# Substitutions in a minibinder against a DUF1934 domain-containing protein

The target is a DUF1934 domain-containing protein.

Target sequence: MENIKIKLTSKITQEDQSATFSRTGFGTIEQLDNGFRVNYQEENKNGNVPVKLLIKPKELVMQRGKIEDNDYTMMKFEPGEKKNCRIIAHSKIMDLTSVTNKLDFSGEIGENMQLNVEYDLFSGLYLVGNYAIKIDFYH

Starting binder sequence: MTPSELKKRILDLYSLEEREGGSERDLQTLIRLFVRIMDVDRADDDNDDVQRAIQDEYEEVKRRFEESR

Computed backbone of the complex, before any changes:
């Protein structure tokens, strides 16, 4: 388990309008038999938000926030598959579907590492938006 | 209005329209607005123009629904 710094950059497109944002964070990375587990704090104006990543060769699970705070998101990504994504907010649950177009992870512990995921988010057959996320990990 | 307050209003209207047979167009619009306000909230250094656009569209959905009742 090693300490890391995080830079996340996201590009979001909805109905031909796009926006980009970036967030920084700090946490730890642990090598597993077939992937990596990351736990980090995303830095925000109103305090840090916990983020957990499970990174495998063909699968990504991203969790942000806390269920007990009624402010929680679980996103699942697997290329070629429709995966459930769950948002919990204000005591309500909203389930959406991810369709993953790209999932790439490069680098080794002790080096700079990079995760790229591109996906579409659906509610049923309705396209909610297109996402491109890049996460850089620095030791 | 804060992003958290707007988020709550969108969810409340979604729940009401879902329960009372609101149009598919309205429900899809509200889902899109909800996801967008979540993304804006995460961005944390957004401009007020985007949030105002979301709020305006929310008010338009609300107006359409109230006129249809």
């Amino acid at each position: 388990m090693e300490n890391i710094k995080i830079k996340l950059t996201s590009k979001i497109t909805q109905e031909d309008q796009s926006a980009t944002f970036s967030r920084t964070g700090f946490g730890t990375i642990e090598q597993l038999d077939n992937g990596f587990r990351v736990n980090y704090q995303e830095e925000n104006k109103n305090g840090n938000v916990p983020v957990k990543l499970l990174i495998k060769p063909k699968e990504l699970v991203m969790q942000r926030g806390k269920i007990e705070d009624n402010d929680y998101t679980m996103m699942k990504f697997e290329p070629g598959e429709k995966k459930n994504c769950r948002i919990i907010a204000h005591s309500k649950i909203m389930d959406l579907t991810s369709v993953t177009n790209k999932l790439d992870f490069s680098g080794e512990i002790g080096e700079n590492m990079q995760l790229n995921v591109e996906y579409d988010l659906f509610s049923g057959l309705y396209l909610v938006g297109n996402y491109a996320i890049k996460i850089d990990f620095y030791h | 209005m804060t992003p958290s307050e707007l988020k709550k209003r969108i969810l409340d209207l979604y729940s009401l329209e879902e329960r009372e047979g609101g149009s598919e167009r309205d429900l899809q619009t509200l889902i899109r607005l909800f996801v967008r306000i979540m993304d804006v909230d995460r961005a944390d250094d957004d401009n007020d123009d985007v949030q105002r656009a979301i709020q305006d569209e929310y008010e338009e959905v609300k107006r359409r629904f109230e006129e249809s009742r």

All structures here, and all verdicts on whether a substitution helps binding, harms it or leaves it alone, come from computation rather than measurement.

1. With the starting binder as the reference, what does histidine in place of Arg36 do? Predicted affinity stays about the same, and the reference stands. In the binder's second helix, arginine rests against target Gln14; histidine keeps that contact and adds a hydrogen bond. Binder Arg32 meanwhile loses its hydrogen bond to target Tyr126, one of several nearby shifts, so gains and losses may cancel.

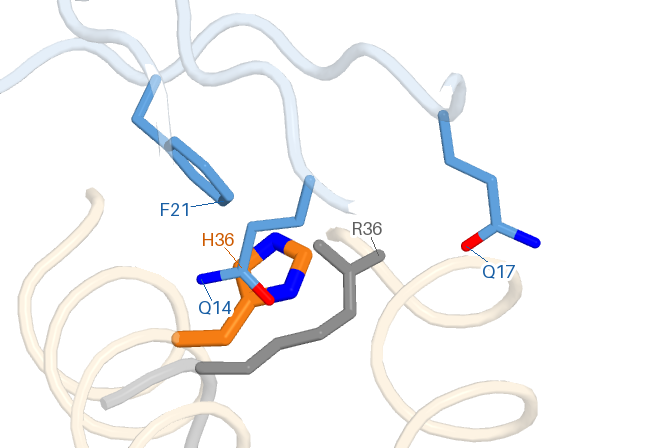
Histidine (orange) in place of binder Arg36 (gray), with target Gln14, Gln17 and Phe21 in blue. Each close-up shows one of several predicted models, with close polar atoms joined by dashes; some don't hold up in repeat predictions, and the text doesn't count them.

2. How does the binder fare with tryptophan in place of Phe34? It ranks worse, so phenylalanine stays. Either ring reaches from the second helix to target Ile87, Ala89 and Met94, but with tryptophan, binder Val35 loses touch with target Leu121. The larger ring finds no additional partner and may fit this hydrophobic patch less well.

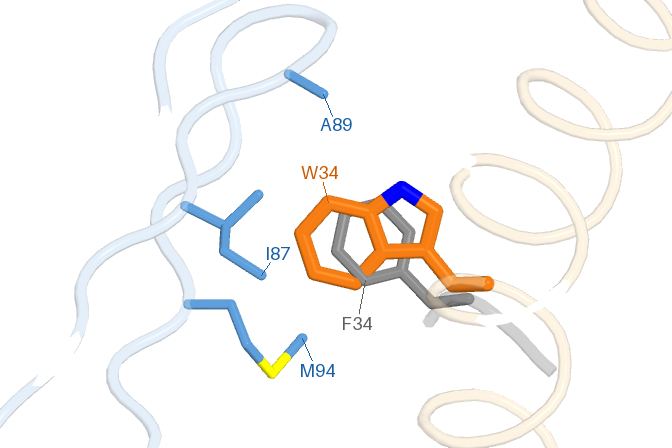
Tryptophan in place of binder Phe34, with target Ile87, Ala89 and Met94.

3. What follows from arginine in place of Lys7, in the first helix? Predicted affinity falls, and the substitution is dropped. Lysine lies against target His90, whereas arginine leaves that ring for a salt bridge with target Asp71. The charge pair apparently makes a poor exchange, perhaps because water competes for both charged groups.

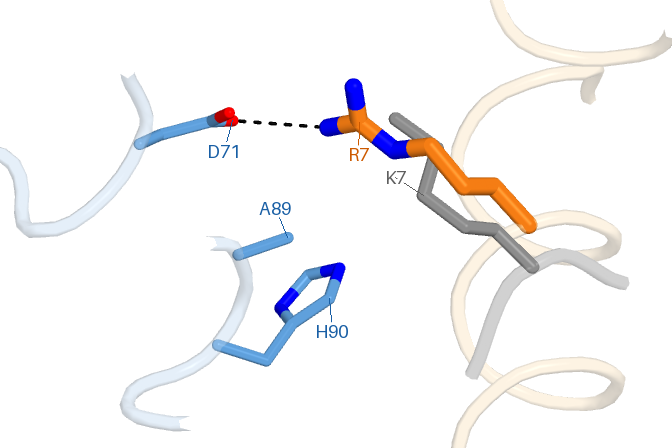
Arginine in place of binder Lys7, with target Asp71, Ala89 and His90.

4. What happens with aspartate in place of Ile31, in the second helix? The modelled interaction is about as strong as before, and isoleucine is retained. Isoleucine contacts target Met94 and Ser123; aspartate keeps Met94 and forms a salt bridge with target Lys92. That bridge may offset packing lost elsewhere, including that of binder Leu11 with target Ala89 and binder Phe34 with target Ile87.

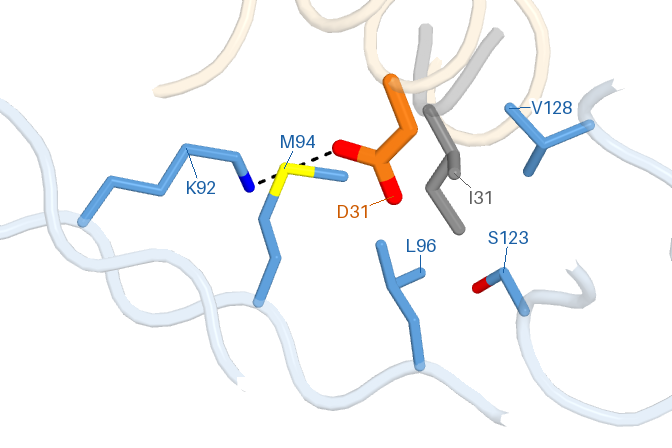
Aspartate in place of binder Ile31, with target Lys92, Met94 and Ser123.

5. Does histidine in place of Asn47, in a binder loop, alter the ranking? The variant ranks better and becomes the reference. Asparagine has no consistent partner on the target, while histidine settles against target Phe21. Contacts in the helices also shift, but the likeliest explanation is that a previously idle position now offers a ring to an aromatic side chain on a target strand.

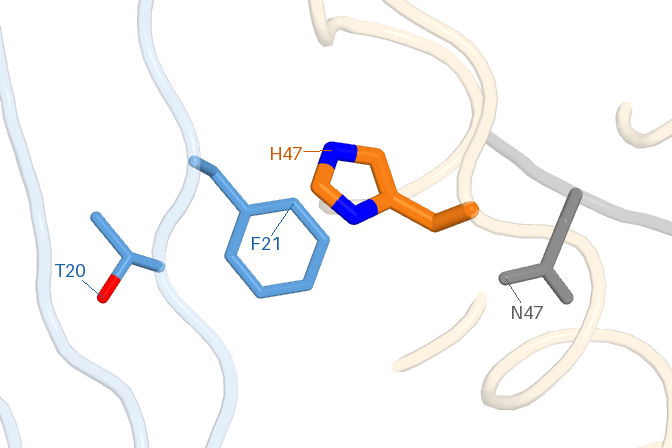
Histidine in place of binder Asn47, with target Thr20 and Phe21.

6. What is the effect of glutamate in place of Val50, in the third helix? Predicted affinity rises, and Glu50 joins His47 in the reference. Valine only grazes target Ala19, and glutamate does no more than graze Ala19 and Phe21, so direct contacts do not explain the result. Farther away, binder Lys7 and Lys8 gain contact with target His90 and binder Ile31 with target Met94, while binder Asp39 parts from target Ile12.

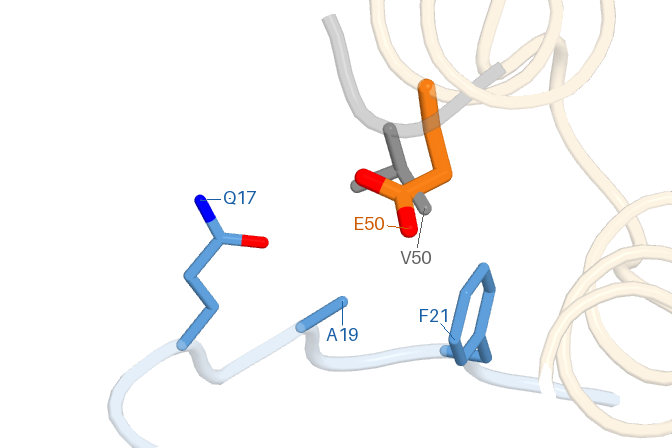
Glutamate in place of binder Val50, with target Gln17, Ala19 and Phe21.

7. How does lysine in place of Arg42 compare with the reference? The calculation has no clear preference, so arginine remains. From the second helix, arginine lies against target Arg23 and Arg64, despite their matching charges, and hydrogen-bonds to target Thr73. Lysine touches both arginines and loses the hydrogen bond, but its charge is close only to Arg23. Reduced repulsion may balance the missing bond.

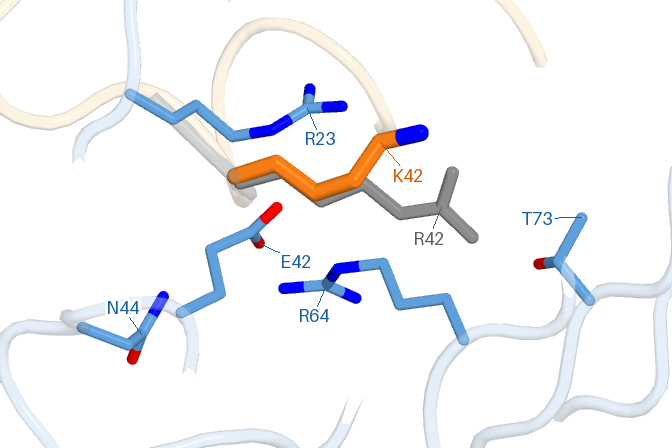
Lysine in place of binder Arg42, with target Arg23, Arg64 and Thr73.

8. What comes of glutamine in place of Ser15, in the first helix? Predicted affinity holds steady, and the reference is unchanged. Serine scarcely reaches target Lys92, whereas the longer glutamine lies against it. Simply touching a flexible lysine, with no hydrogen bond or charge pairing, seems to be worth little.

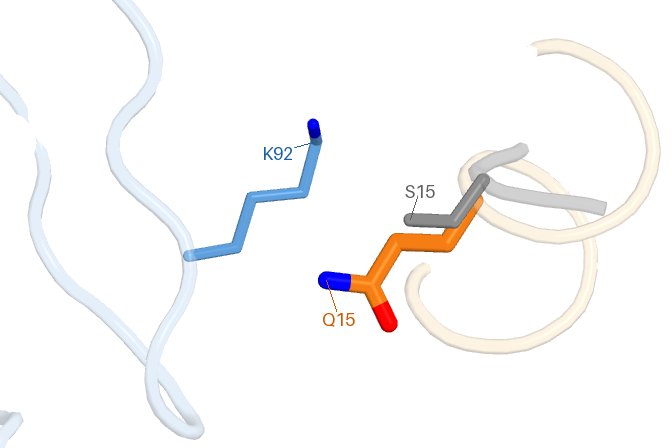
Glutamine in place of binder Ser15, with target Lys92.

9. Does tyrosine in place of Asp39, in the second helix, make a difference? The two rank about level, and aspartate stays. Aspartate contacts target Phe21 and Tyr131, hydrogen-bonding to the latter. Tyrosine touches both, extends to target Ser10 and Ile12, and hydrogen-bonds to target Tyr119 instead. Its wider reach may be offset by the loss of the original bond and of binder Val35's contact with target Leu121.

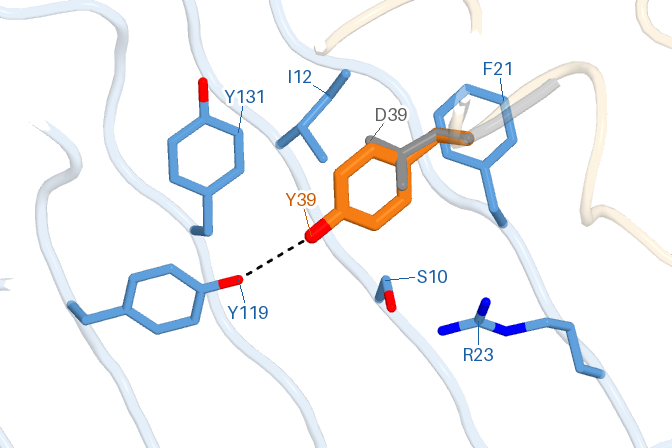
Tyrosine in place of binder Asp39, with target Ser10, Ile12, Phe21, Tyr119 and Tyr131.

10. What does the calculation make of threonine in place of Ile31? It is neither favored nor disfavored, and is not carried forward. In the current reference, isoleucine sits against target Met94, Ser123 and Val128, which the smaller threonine only brushes. Binder Tyr14 and Glu18, however, gain contacts with target Lys92, the latter a salt bridge. As with aspartate here, engaging Lys92 may compensate for looser packing.

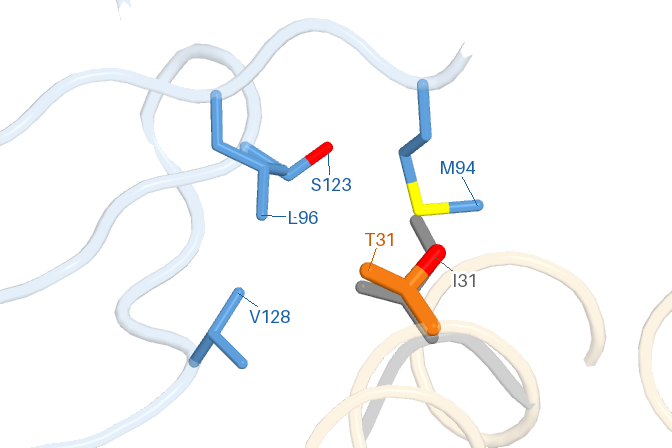
Threonine in place of binder Ile31, with target Met94, Leu96, Ser123 and Val128.

11. Where does leucine in place of Lys8, in the first helix, rank? It comes out roughly even with the reference, which is kept. Both side chains lean on target His90, suggesting that this contact needs no positive charge. Binder Lys7 separates from His90, and binder Phe34 from target Ala89, at no evident net cost.

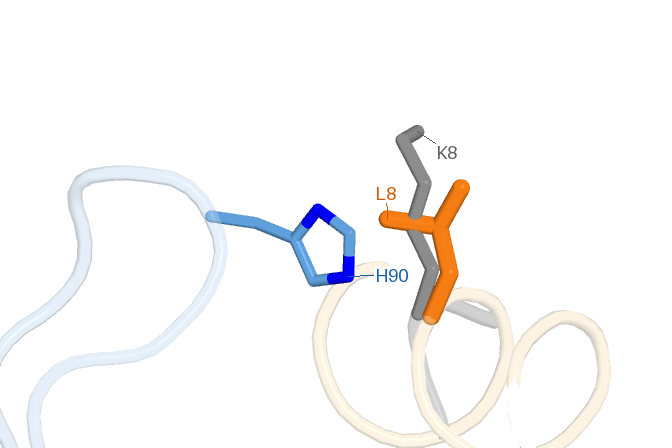
Leucine in place of binder Lys8, with target His90.

12. What results from isoleucine in place of Val35, in the second helix? The modelled interaction keeps about the same strength, so valine stays. Both branched hydrocarbons meet target Leu121, Val128 and Tyr131. This hydrophobic surface appears to have room for the extra carbon, but offers it no new partner.

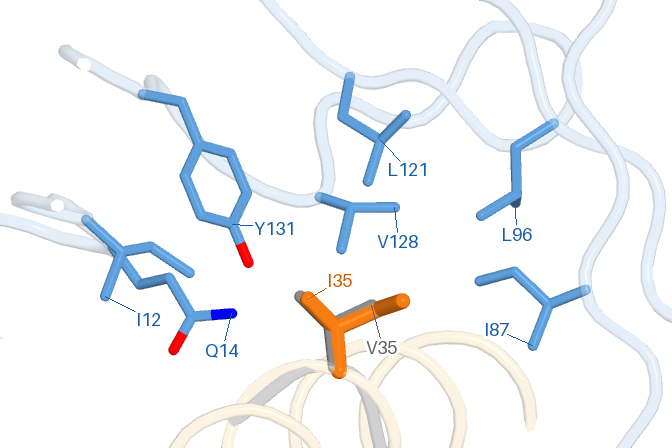
Isoleucine in place of binder Val35, with target Leu121, Val128 and Tyr131.

13. How does the binder respond to leucine in place of Arg42? Predicted affinity is essentially unchanged, and arginine is again retained. Leucine still touches target Arg23 and Arg64, shedding both the nearby like charge and the hydrogen bond to target Thr73. Taken with the lysine trial, this suggests that any relief from repulsion roughly matches what the bond supplies.

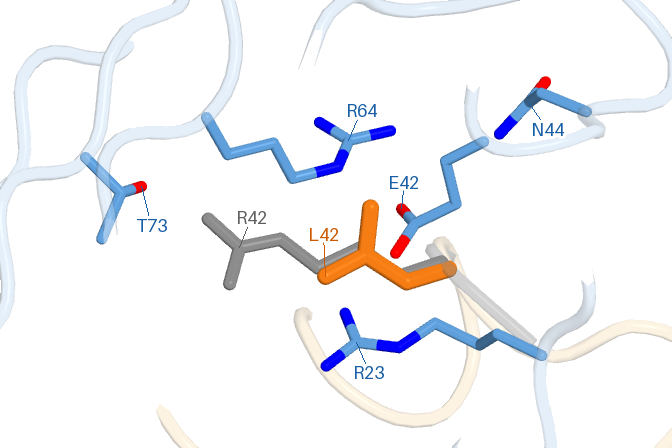
Leucine in place of binder Arg42, with target Arg23, Arg64 and Thr73.

14. What changes with threonine in place of Arg36? The ranking hardly moves, and the reference stands. Like histidine, threonine hydrogen-bonds to target Gln14, which arginine merely rests against. Among other shifts, binder Glu18 gains a salt bridge to target Lys92, while binder Ile31 leaves target Met94 and Ser123. New polar contacts may be balanced by lost packing.

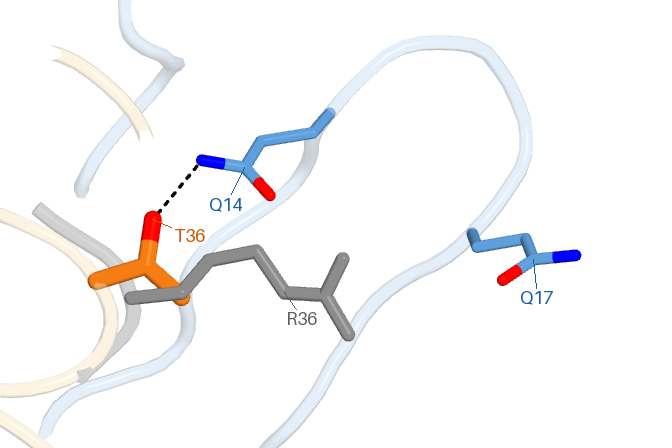
Threonine in place of binder Arg36, with target Gln14 and Gln17.

15. What is the outcome of tyrosine in place of Leu11, in the first helix? Predicted affinity falls sharply, and leucine is kept. Leucine nestles among target Ala89, His90 and Lys92. Tyrosine keeps the last two and hydrogen-bonds to the His90 backbone, but loses Ala89. Binder Lys7 also leaves His90, and binder Asp44 leaves target Ser22. The long, polar-tipped ring probably fits badly enough to disturb the binder's seating.

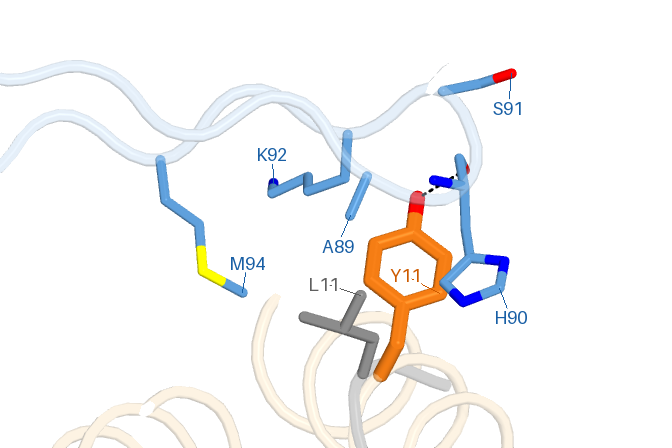
Tyrosine in place of binder Leu11, with target Ala89, His90 and Lys92.

16. How does isoleucine in place of Lys7 fare? The modelled interaction gets stronger, making this variant the reference. Isoleucine contacts target His90 as lysine does, and binder Ser4 gains a hydrogen bond to that histidine, although binder Phe34 and Met38 lose target Ala89 and Ile87, respectively. Lysine's contact comes and goes across the trials, and arginine turns elsewhere, so a compact, uncharged side chain may give the ring steadier support.

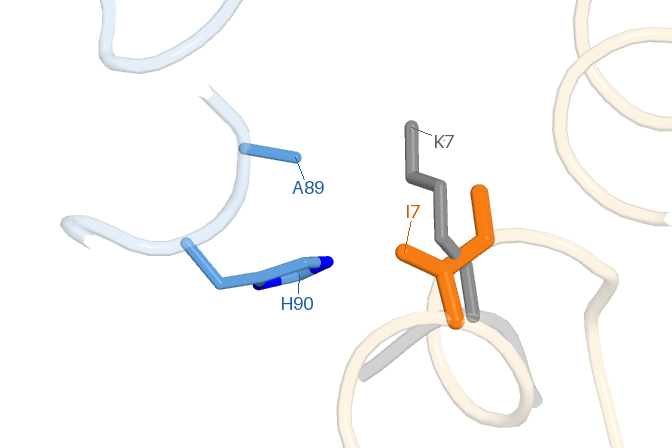
Isoleucine in place of binder Lys7, with target Ala89 and His90.

17. What does aspartate in place of Ser15 do to predicted affinity? It leaves it about where it was, and serine stays. Aspartate turns serine's faint contact with target Lys92 into a salt bridge. The cost of stripping water from the charges may cancel the benefit, and in the reference binder Asp12 already pairs with that lysine.

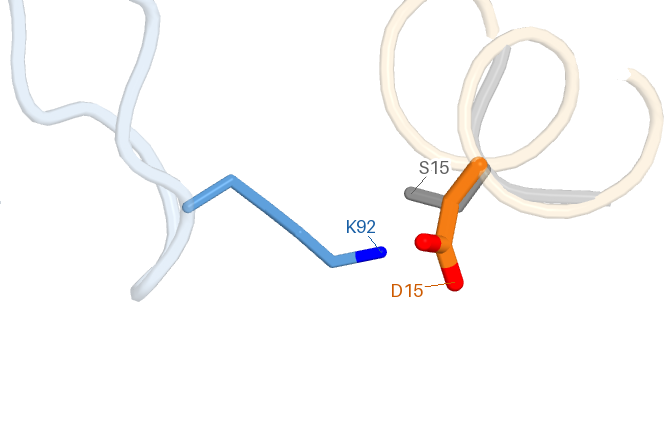
Aspartate in place of binder Ser15, with target Lys92.

The best design overall carries isoleucine in place of Lys7, histidine in place of Asn47 and glutamate in place of Val50. It ranks far better than the starting binder, and its interface is predicted with confidence.

Final binder sequence: MTPSELIKRILDLYSLEEREGGSERDLQTLIRLFVRIMDVDRADDDHDDEQRAIQDEYEEVKRRFEESR

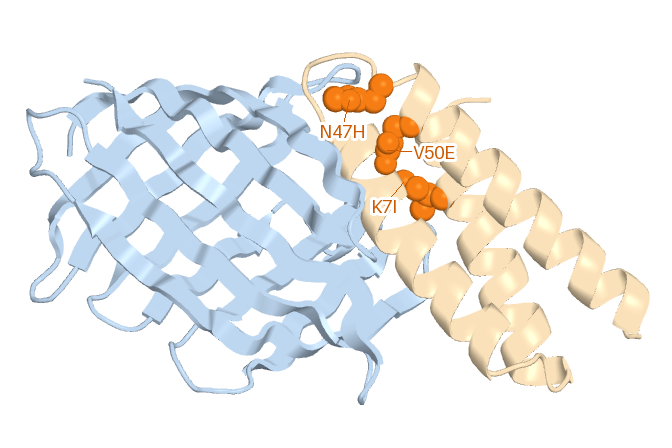
The final complex, with the target pale blue, the binder pale orange and the side chains that differ from the start as orange spheres.

The predictions favor a binder whose first helix brings compact hydrophobic side chains to the target's Ala89, His90 and Lys92: isoleucine at binder position 7 and leucine at 11, supported by polar contacts from Ser4 and Asp12. In the second helix, they favor phenylalanine at 34 against target Ile87 and Met94, and accept valine or isoleucine at 35 against target Val128. Beyond that helix, they prefer histidine at 47 against target Phe21, and glutamate at 50 for reasons the contacts leave open.

Binder positions 8, 15, 31, 36, 39 and 42 tolerate the alternatives tried, and an added hydrogen bond or salt bridge there brings no clear predicted gain. What the calculations disfavor is arginine at 7, tryptophan at 34 and, most strongly, tyrosine at 11, each a larger side chain facing the target's stretch from Ile87 to Met94.